Mutating a minibinder against a Shewanella DUF2726 protein

The target was a DUF2726 domain-containing protein from Shewanella.

Target sequence: MVDATVSIKPHLLDKESMHFLKSLKSIASNRYDVLYGASLVNVVDIDDSIKNHEEVQDFMEHCHLDYVVVDNESSAVKLVVSDPDASSDEQMKFVEKCLDYIGVQFIKLDKDKHCDEALLRNALAA

Starting binder: SEEEIEELLRRMARERMSEEEYRRLEEKHEFLFILGFYILLYKYKELSEEEIVESIERIVEMMQEFIRRNQ

Predicted complex (target, then binder):
């Protein structure tokens, strides 16, 4: 108590997020893994001359991708699902444009952390 | 505003880049412009007018360096 400068958070994910994660894992089954907490720099490679600029590094490192669905065998990214509350509007818009540019499917959760299950199944069936 | 930031970025890029460099930016490297634009949108509300100009100058320099390297 007196020396509580650092302590463990009681929960990594809130209940709504944990519920969604379980649903996504169920849909992914045993073919895909779901990774939580990646950023855009973990999925996208960018030219060295561009990423050497501090402003680019600062911006892209904070472009969070909440759920990354990865093929178990190839390790290739199949789908990204993001919580709209996790990043600024500007970062979220950029993430959407970037993933569209490189051809990775991107689904945004609604404010209640919900997504149409059929949409997820269709994205993973492709 | 977002529109004013975009117009300023385009104007300063046009002023500092050659006609050929700017043409390549518009025709072949639209994503690079989009990256620069969203970096500015993310930051500009916390910056003075002078700081915005300085940030744009660095972004344009980044864009020039990339275009020259990828001719």
């Amino acid at each position: 108590m007196v020396d509580a400068t650092v302590s463990i958070k009681p929960h990594l994910l809130d209940k709504e997020s944990m519920h969604f994660l379980k649903s996504l894992k169920s849909i992914a089954s045993n073919r895909y893994d779901v990774l939580y907490g990646a950023s855009l720099v973990n999925v996208v490679d960018i030219d060295d001359s561009i990423k050497n600029h501090e402003e680019v590094q600062d911006f892209m490192e904070h472009c969070h991708l909440d759920y990354v669905v990865v093929d178990n065998e190839s390790s290739a990214v199949k789908l990204v699902v993001s919580d709209p509350d996790a990043s600024s509007d500007e970062q979220m818009k950029f993430v959407e444009k970037c993933l569209d540019y490189i051809g990775v499917q991107f689904i945004k959760l609604d404010k209640d952390k919900h997504c149409d299950e059929a949409l997820l199944r269709n994205a993973l069936a492709a | 505003s977002e529109e004013e930031i975009e117009e300023l970025l385009r104007r300063m890029a046009r002023e500092r880049m050659s006609e050929e460099e700017y043409r390549r930016l518009e025709e072949k490297h639209e994503f690079l412009f989009i990256l620069g634009f969203y970096i500015l949108l993310y930051k500009y509300k916390e910056l003075s007018e002078e700081e915005i100009v300085e940030s744009i100058e660095r972004i344009v320099e980044m864009m020039q360096e990339f275009i020259r390297r990828n001719q």

Every structure and binding outcome described here came from computation, and none was measured.

The first mutant, Glu65 to Ala with Arg69 to Lys, was flagged as having little predicted effect on affinity. Both original residues had touched the target's Ser49, and Glu65 had hydrogen-bonded to its His53. Neither replacement made a steady contact, so these interactions appeared dispensable. The starting binder remained the best design so far, the parent of each new mutant until one improved on it.

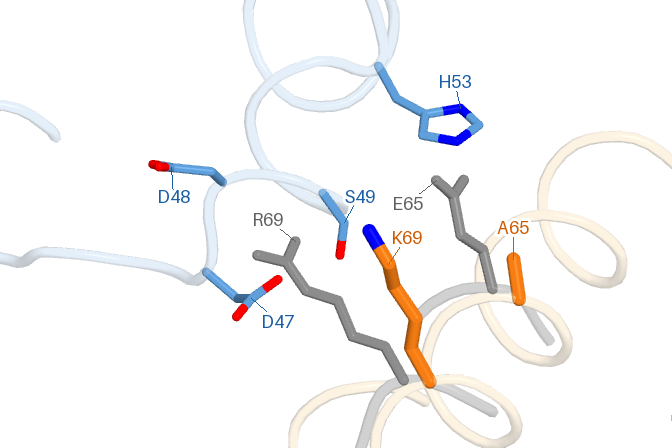
Glu65 to Ala and Arg69 to Lys, with old side chains gray, new ones orange and target residues, including Ser49 and His53, blue. These views use one predicted model apiece and draw its polar contacts as dashes; the discussion ignores those that don't recur across predictions.

With Leu35 to Met and Tyr38 to Asp, predicted binding came out far weaker. Met35 lost leucine's contacts with the target's Phe59 and Met60. Asp38 formed a salt bridge with the target's Lys97 but gave up tyrosine's packing against Phe59, Glu90 and Lys93. A charge pair probably could not replace so much nonpolar contact.

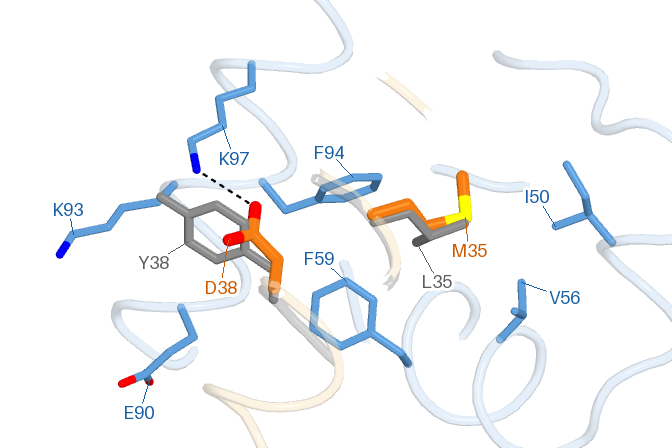
Leu35 to Met and Tyr38 to Asp near target Phe59, Phe94 and Lys97.

With Leu8 to Phe and Leu41 to Ala, computed affinity stayed about where it was. Position 8 had no lasting target contact with either side chain. Ala41 only grazed the target's Glu90, where leucine had packed, suggesting that this contact mattered little.

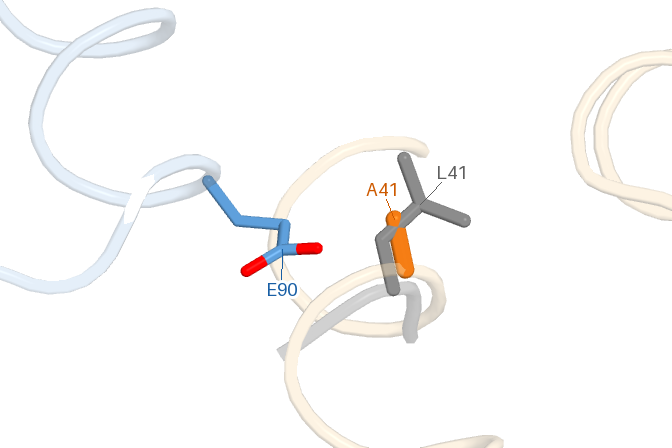
Leu41 to Ala beside target Glu90.

The predicted effect of Phe31 to Tyr with Leu35 to Trp was much weaker binding. Phe31 had rested against the target's Phe94, Cys98 and Tyr101, and Leu35 against its Val56, Phe59, Met60 and Phe94. The mutant could not be placed reliably, so its contacts were unknown, though the larger side chains may have crowded this hydrophobic surface.

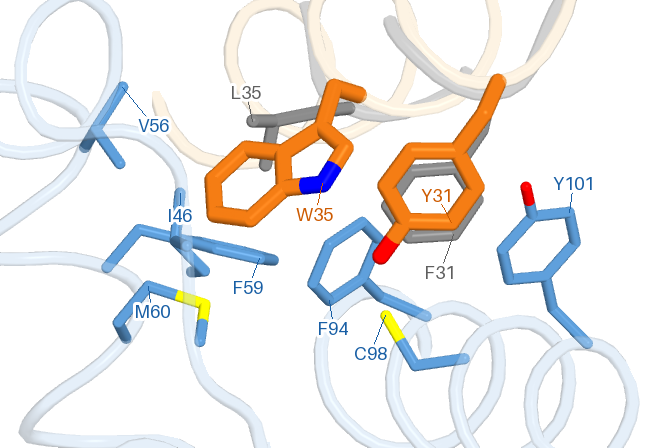
Phe31 to Tyr and Leu35 to Trp near target Val56, Phe94 and Tyr101.

Following Arg69 to Tyr and Asn70 to Lys, modelled binding was essentially unaltered. Binder positions 65 and 69 lost contact with the target's Ser49 while Lys70 gained it, apparently an inconsequential exchange along this target loop.

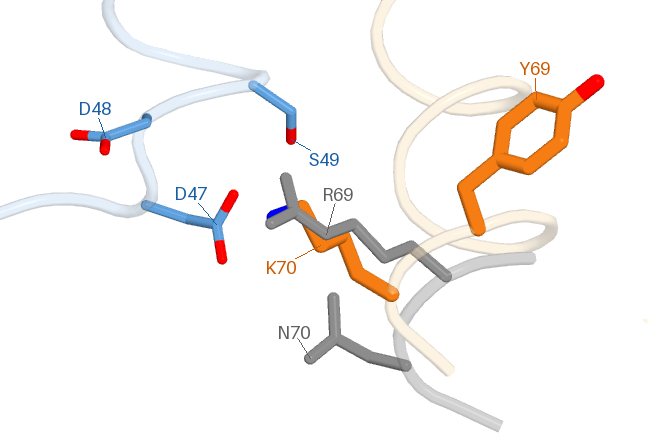
Arg69 to Tyr and Asn70 to Lys near target Asp47 and Ser49.

Phe31 to Leu with Ile34 to Asp was flagged as a predicted affinity gain. Leu31 kept the contacts with the target's Phe94, Cys98 and Tyr101 and added Lys97. Asp34 traded isoleucine's packing on Phe94 for a salt bridge with that same lysine. Complementing its positive charge plausibly helped, although the two mutations were not separated. This mutant became the best design so far.

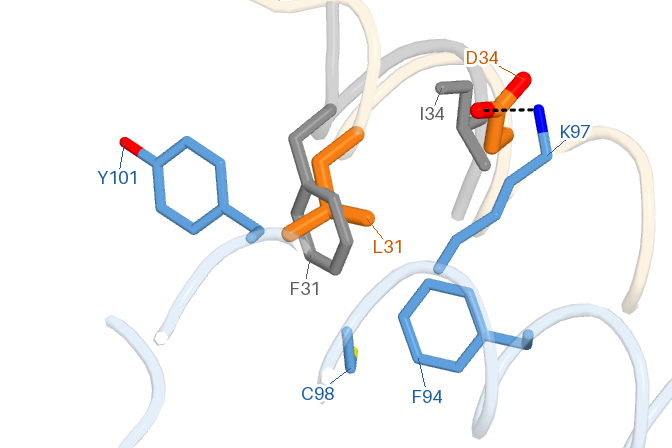
Phe31 to Leu and Ile34 to Asp near target Phe94, Lys97 and Tyr101.

With Leu31 to Arg and Leu41 to Arg, predicted binding came out far weaker than for the best design so far. No trustworthy arrangement of the complex emerged. Leu41 had touched the target's Glu90, while Leu31 had occupied a largely nonpolar patch beside its Lys97, probably a poor place for another positive charge.

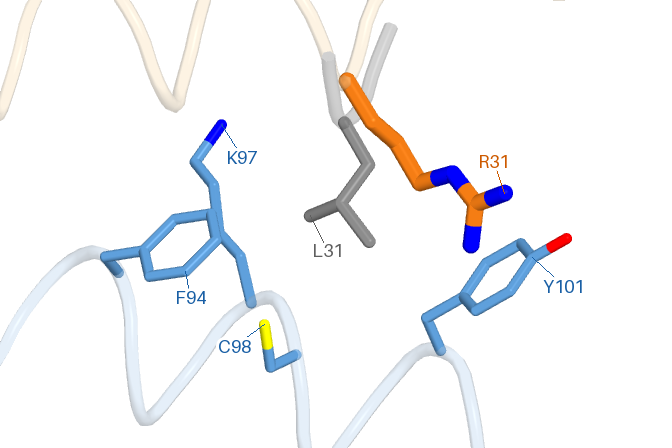
Leu31 to Arg, laid onto the earlier design's pose, near target Phe94, Lys97 and Tyr101.

With Leu31 to Ala and Tyr42 to Arg, computed affinity held roughly steady. Ala31 reached only the target's Tyr101, but the binder's Glu30 now packed against that ring and Asp34 hydrogen-bonded to it, perhaps compensating. Arg42 kept tyrosine's contacts with the target's Phe59 and Gln91 and exchanged Ser88 for Glu90.

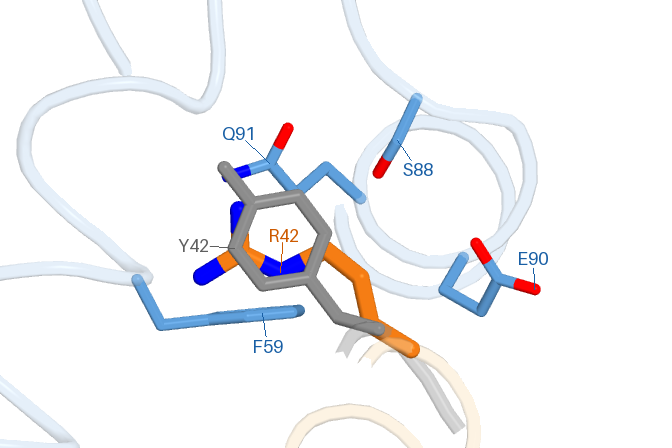
Tyr42 to Arg near target Phe59, Glu90 and Gln91.

The expected effect of Asp34 to Glu with Ile59 to Pro was much weaker binding. Glu34 preserved the salt bridge with the target's Lys97, and the binder's Ile59 had only brushed the target's Glu55, so the contacts did not explain the loss. Proline lacks the backbone hydrogen-bond donor that a helix needs and may have disrupted the binder's fourth helix.

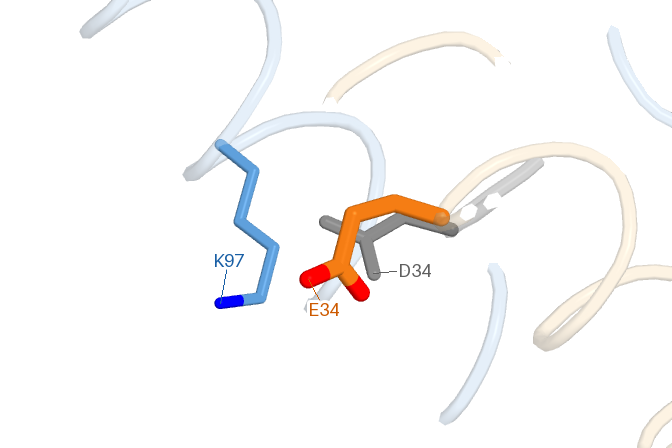
Asp34 to Glu beside target Lys97.

Following Tyr42 to Trp and Phe66 to Val, predicted binding was enhanced. Trp42 stayed on the target's Phe59 and exchanged Ser88 and Gln91 for Asp58 and Glu90, while the smaller Val66 still touched the target's Asp47 and Ile50. Elsewhere, the binder's Asn70 gained a hydrogen bond to Asp47, its Asp34 replaced Leu31 against the target's Phe94, and its Leu32 left Ile50. The broader ring, a better fit along the loop, or both could have helped. This mutant became the best design so far.

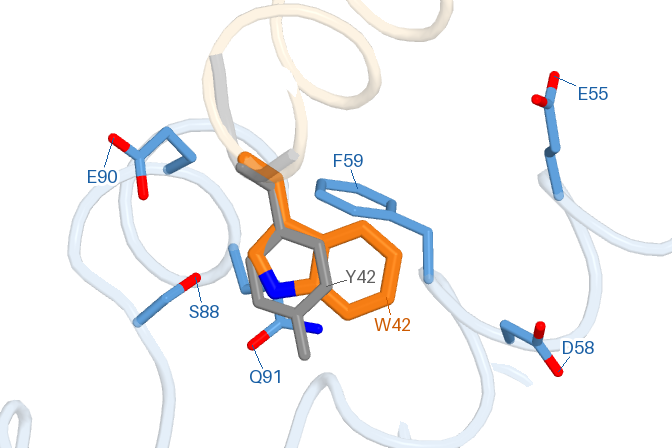
Tyr42 to Trp near target Asp58, Phe59 and Glu90.

Leu41 to Lys with Ser55 to Thr was flagged as a predicted affinity loss. Lys41 still touched the target's Glu90 but brought a positive charge close to its Lys93. Thr55 lost serine's faint contact with the target's Glu55, and the binder's Lys43 lost its salt bridge to that glutamate. Both repulsion and the missing bridge may have contributed.

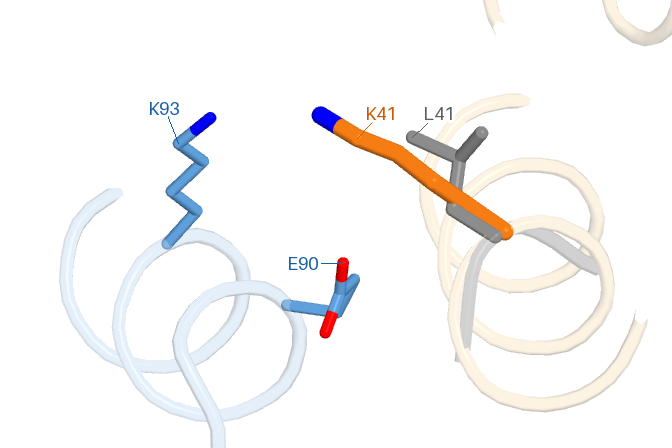
Leu41 to Lys near target Glu90 and Lys93.

With Ile39 to Val and Leu41 to Ala, modelled binding came out about equal to the best design so far. Valine, one carbon smaller, retained isoleucine's contacts with the target's Glu55, Val56 and Phe59. Ala41 again scarcely reached the target's Glu90, with no evident cost.

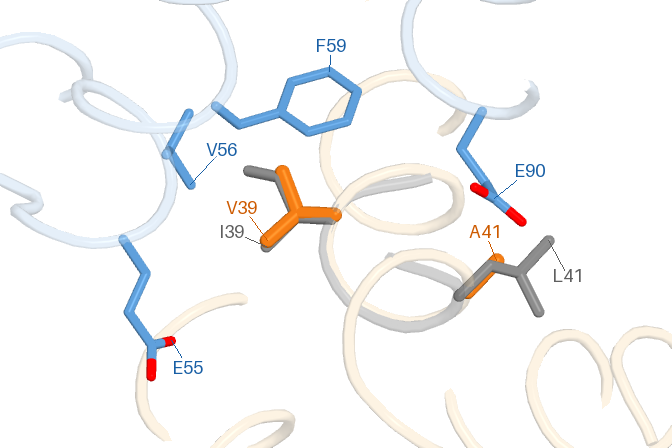
Ile39 to Val and Leu41 to Ala near target Val56, Phe59 and Glu90.

With Leu31 to Phe and Asp34 to Ile, which restored the starting residues there, predicted affinity fell. Both packed against the target's Phe94, but neither engaged its Lys97, and the salt bridge disappeared. The binder's Leu35 also left the target's Met60, and its Trp42 left Glu90. This reversal supported the value of Leu31 and Asp34 as a pair.

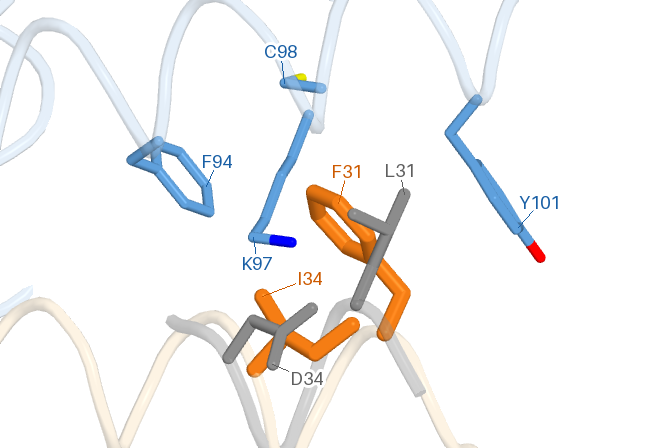
Leu31 to Phe and Asp34 to Ile near target Phe94, Lys97 and Tyr101.

The expected effect of Ile5 to Val with Arg69 to Lys was binding neither clearly stronger nor weaker. Position 5 had no steady contact before or after. Lys69 formed a salt bridge with the target's Asp47, which arginine had only skimmed. Water competes for surface charges, which may explain why the bridge brought no evident benefit.

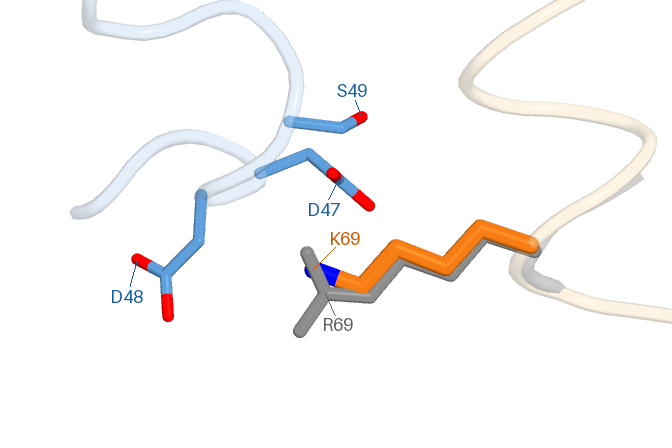
Arg69 to Lys near target Asp47 and Ser49.

Following Tyr38 to Phe and Trp42 to Arg, computed binding was about the same. Phe38 kept all of tyrosine's packing partners, suggesting that the ring mattered more than the hydroxyl. Arg42 still lay against the target's Phe59 and formed a salt bridge with its Asp58, perhaps offsetting the loss of tryptophan's ring.

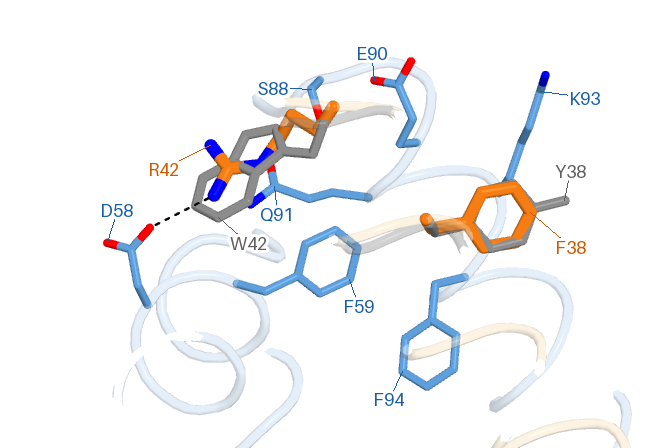
Tyr38 to Phe and Trp42 to Arg near target Asp58, Phe59 and Phe94.

Leu31 to Arg with Leu41 to Lys was flagged as a large predicted affinity loss. Arg31 kept contact with the target's Tyr101 but not Lys97, and Lys41 again sat near the target's Lys93. Each mutation put positive charge by a target lysine, making repulsion a plausible cause. The loss exceeded that of the earlier Lys41 mutant, hinting that Arg31 added a penalty.

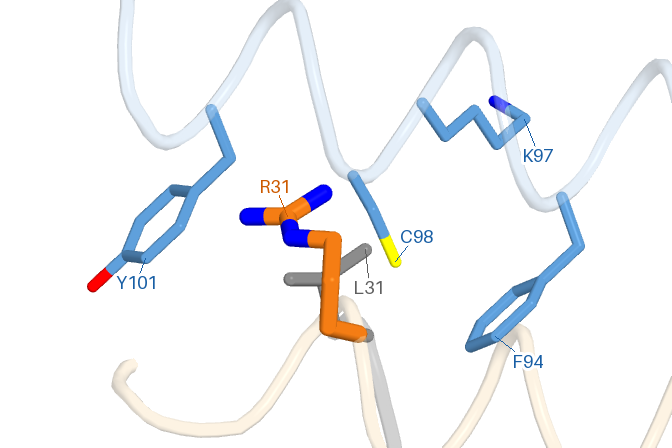
Leu31 to Arg near target Lys97 and Tyr101.

The best design overall carried Phe31 to Leu, Ile34 to Asp, Tyr42 to Trp and Phe66 to Val, and was predicted to bind far better than the starting binder.

Final sequence: SEEEIEELLRRMARERMSEEEYRRLEEKHELLFDLGFYILLWKYKELSEEEIVESIERIVEMMQEVIRRNQ

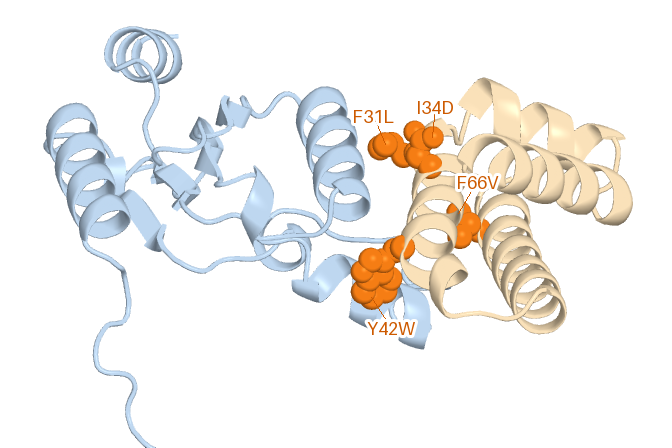
The final complex, with the target pale blue, the binder pale orange and the side chains that differ from the start as orange spheres.

The predictions favored a nonpolar core on the binder's third helix, covering the target's Val56, Phe59, Met60 and Phe94. It used leucine at binder position 35, tyrosine or phenylalanine at 38, and isoleucine or valine at 39. Beside it, they favored Leu31 with an acidic Asp34 facing the target's Lys97. They also favored Trp42 on the target's Phe59 together with a compact Val66 on its Ile50, although arginine was tolerated at 42. The binder's Lys43 and Arg58 paired with the target's Glu55 but were never varied, while binder positions 65, 69 and 70 accepted changes.

The mutations to avoid, each seen only alongside another, were positive charges at binder positions 31 and 41, methionine or tryptophan at 35, aspartate in place of the ring at 38, and proline within the fourth helix.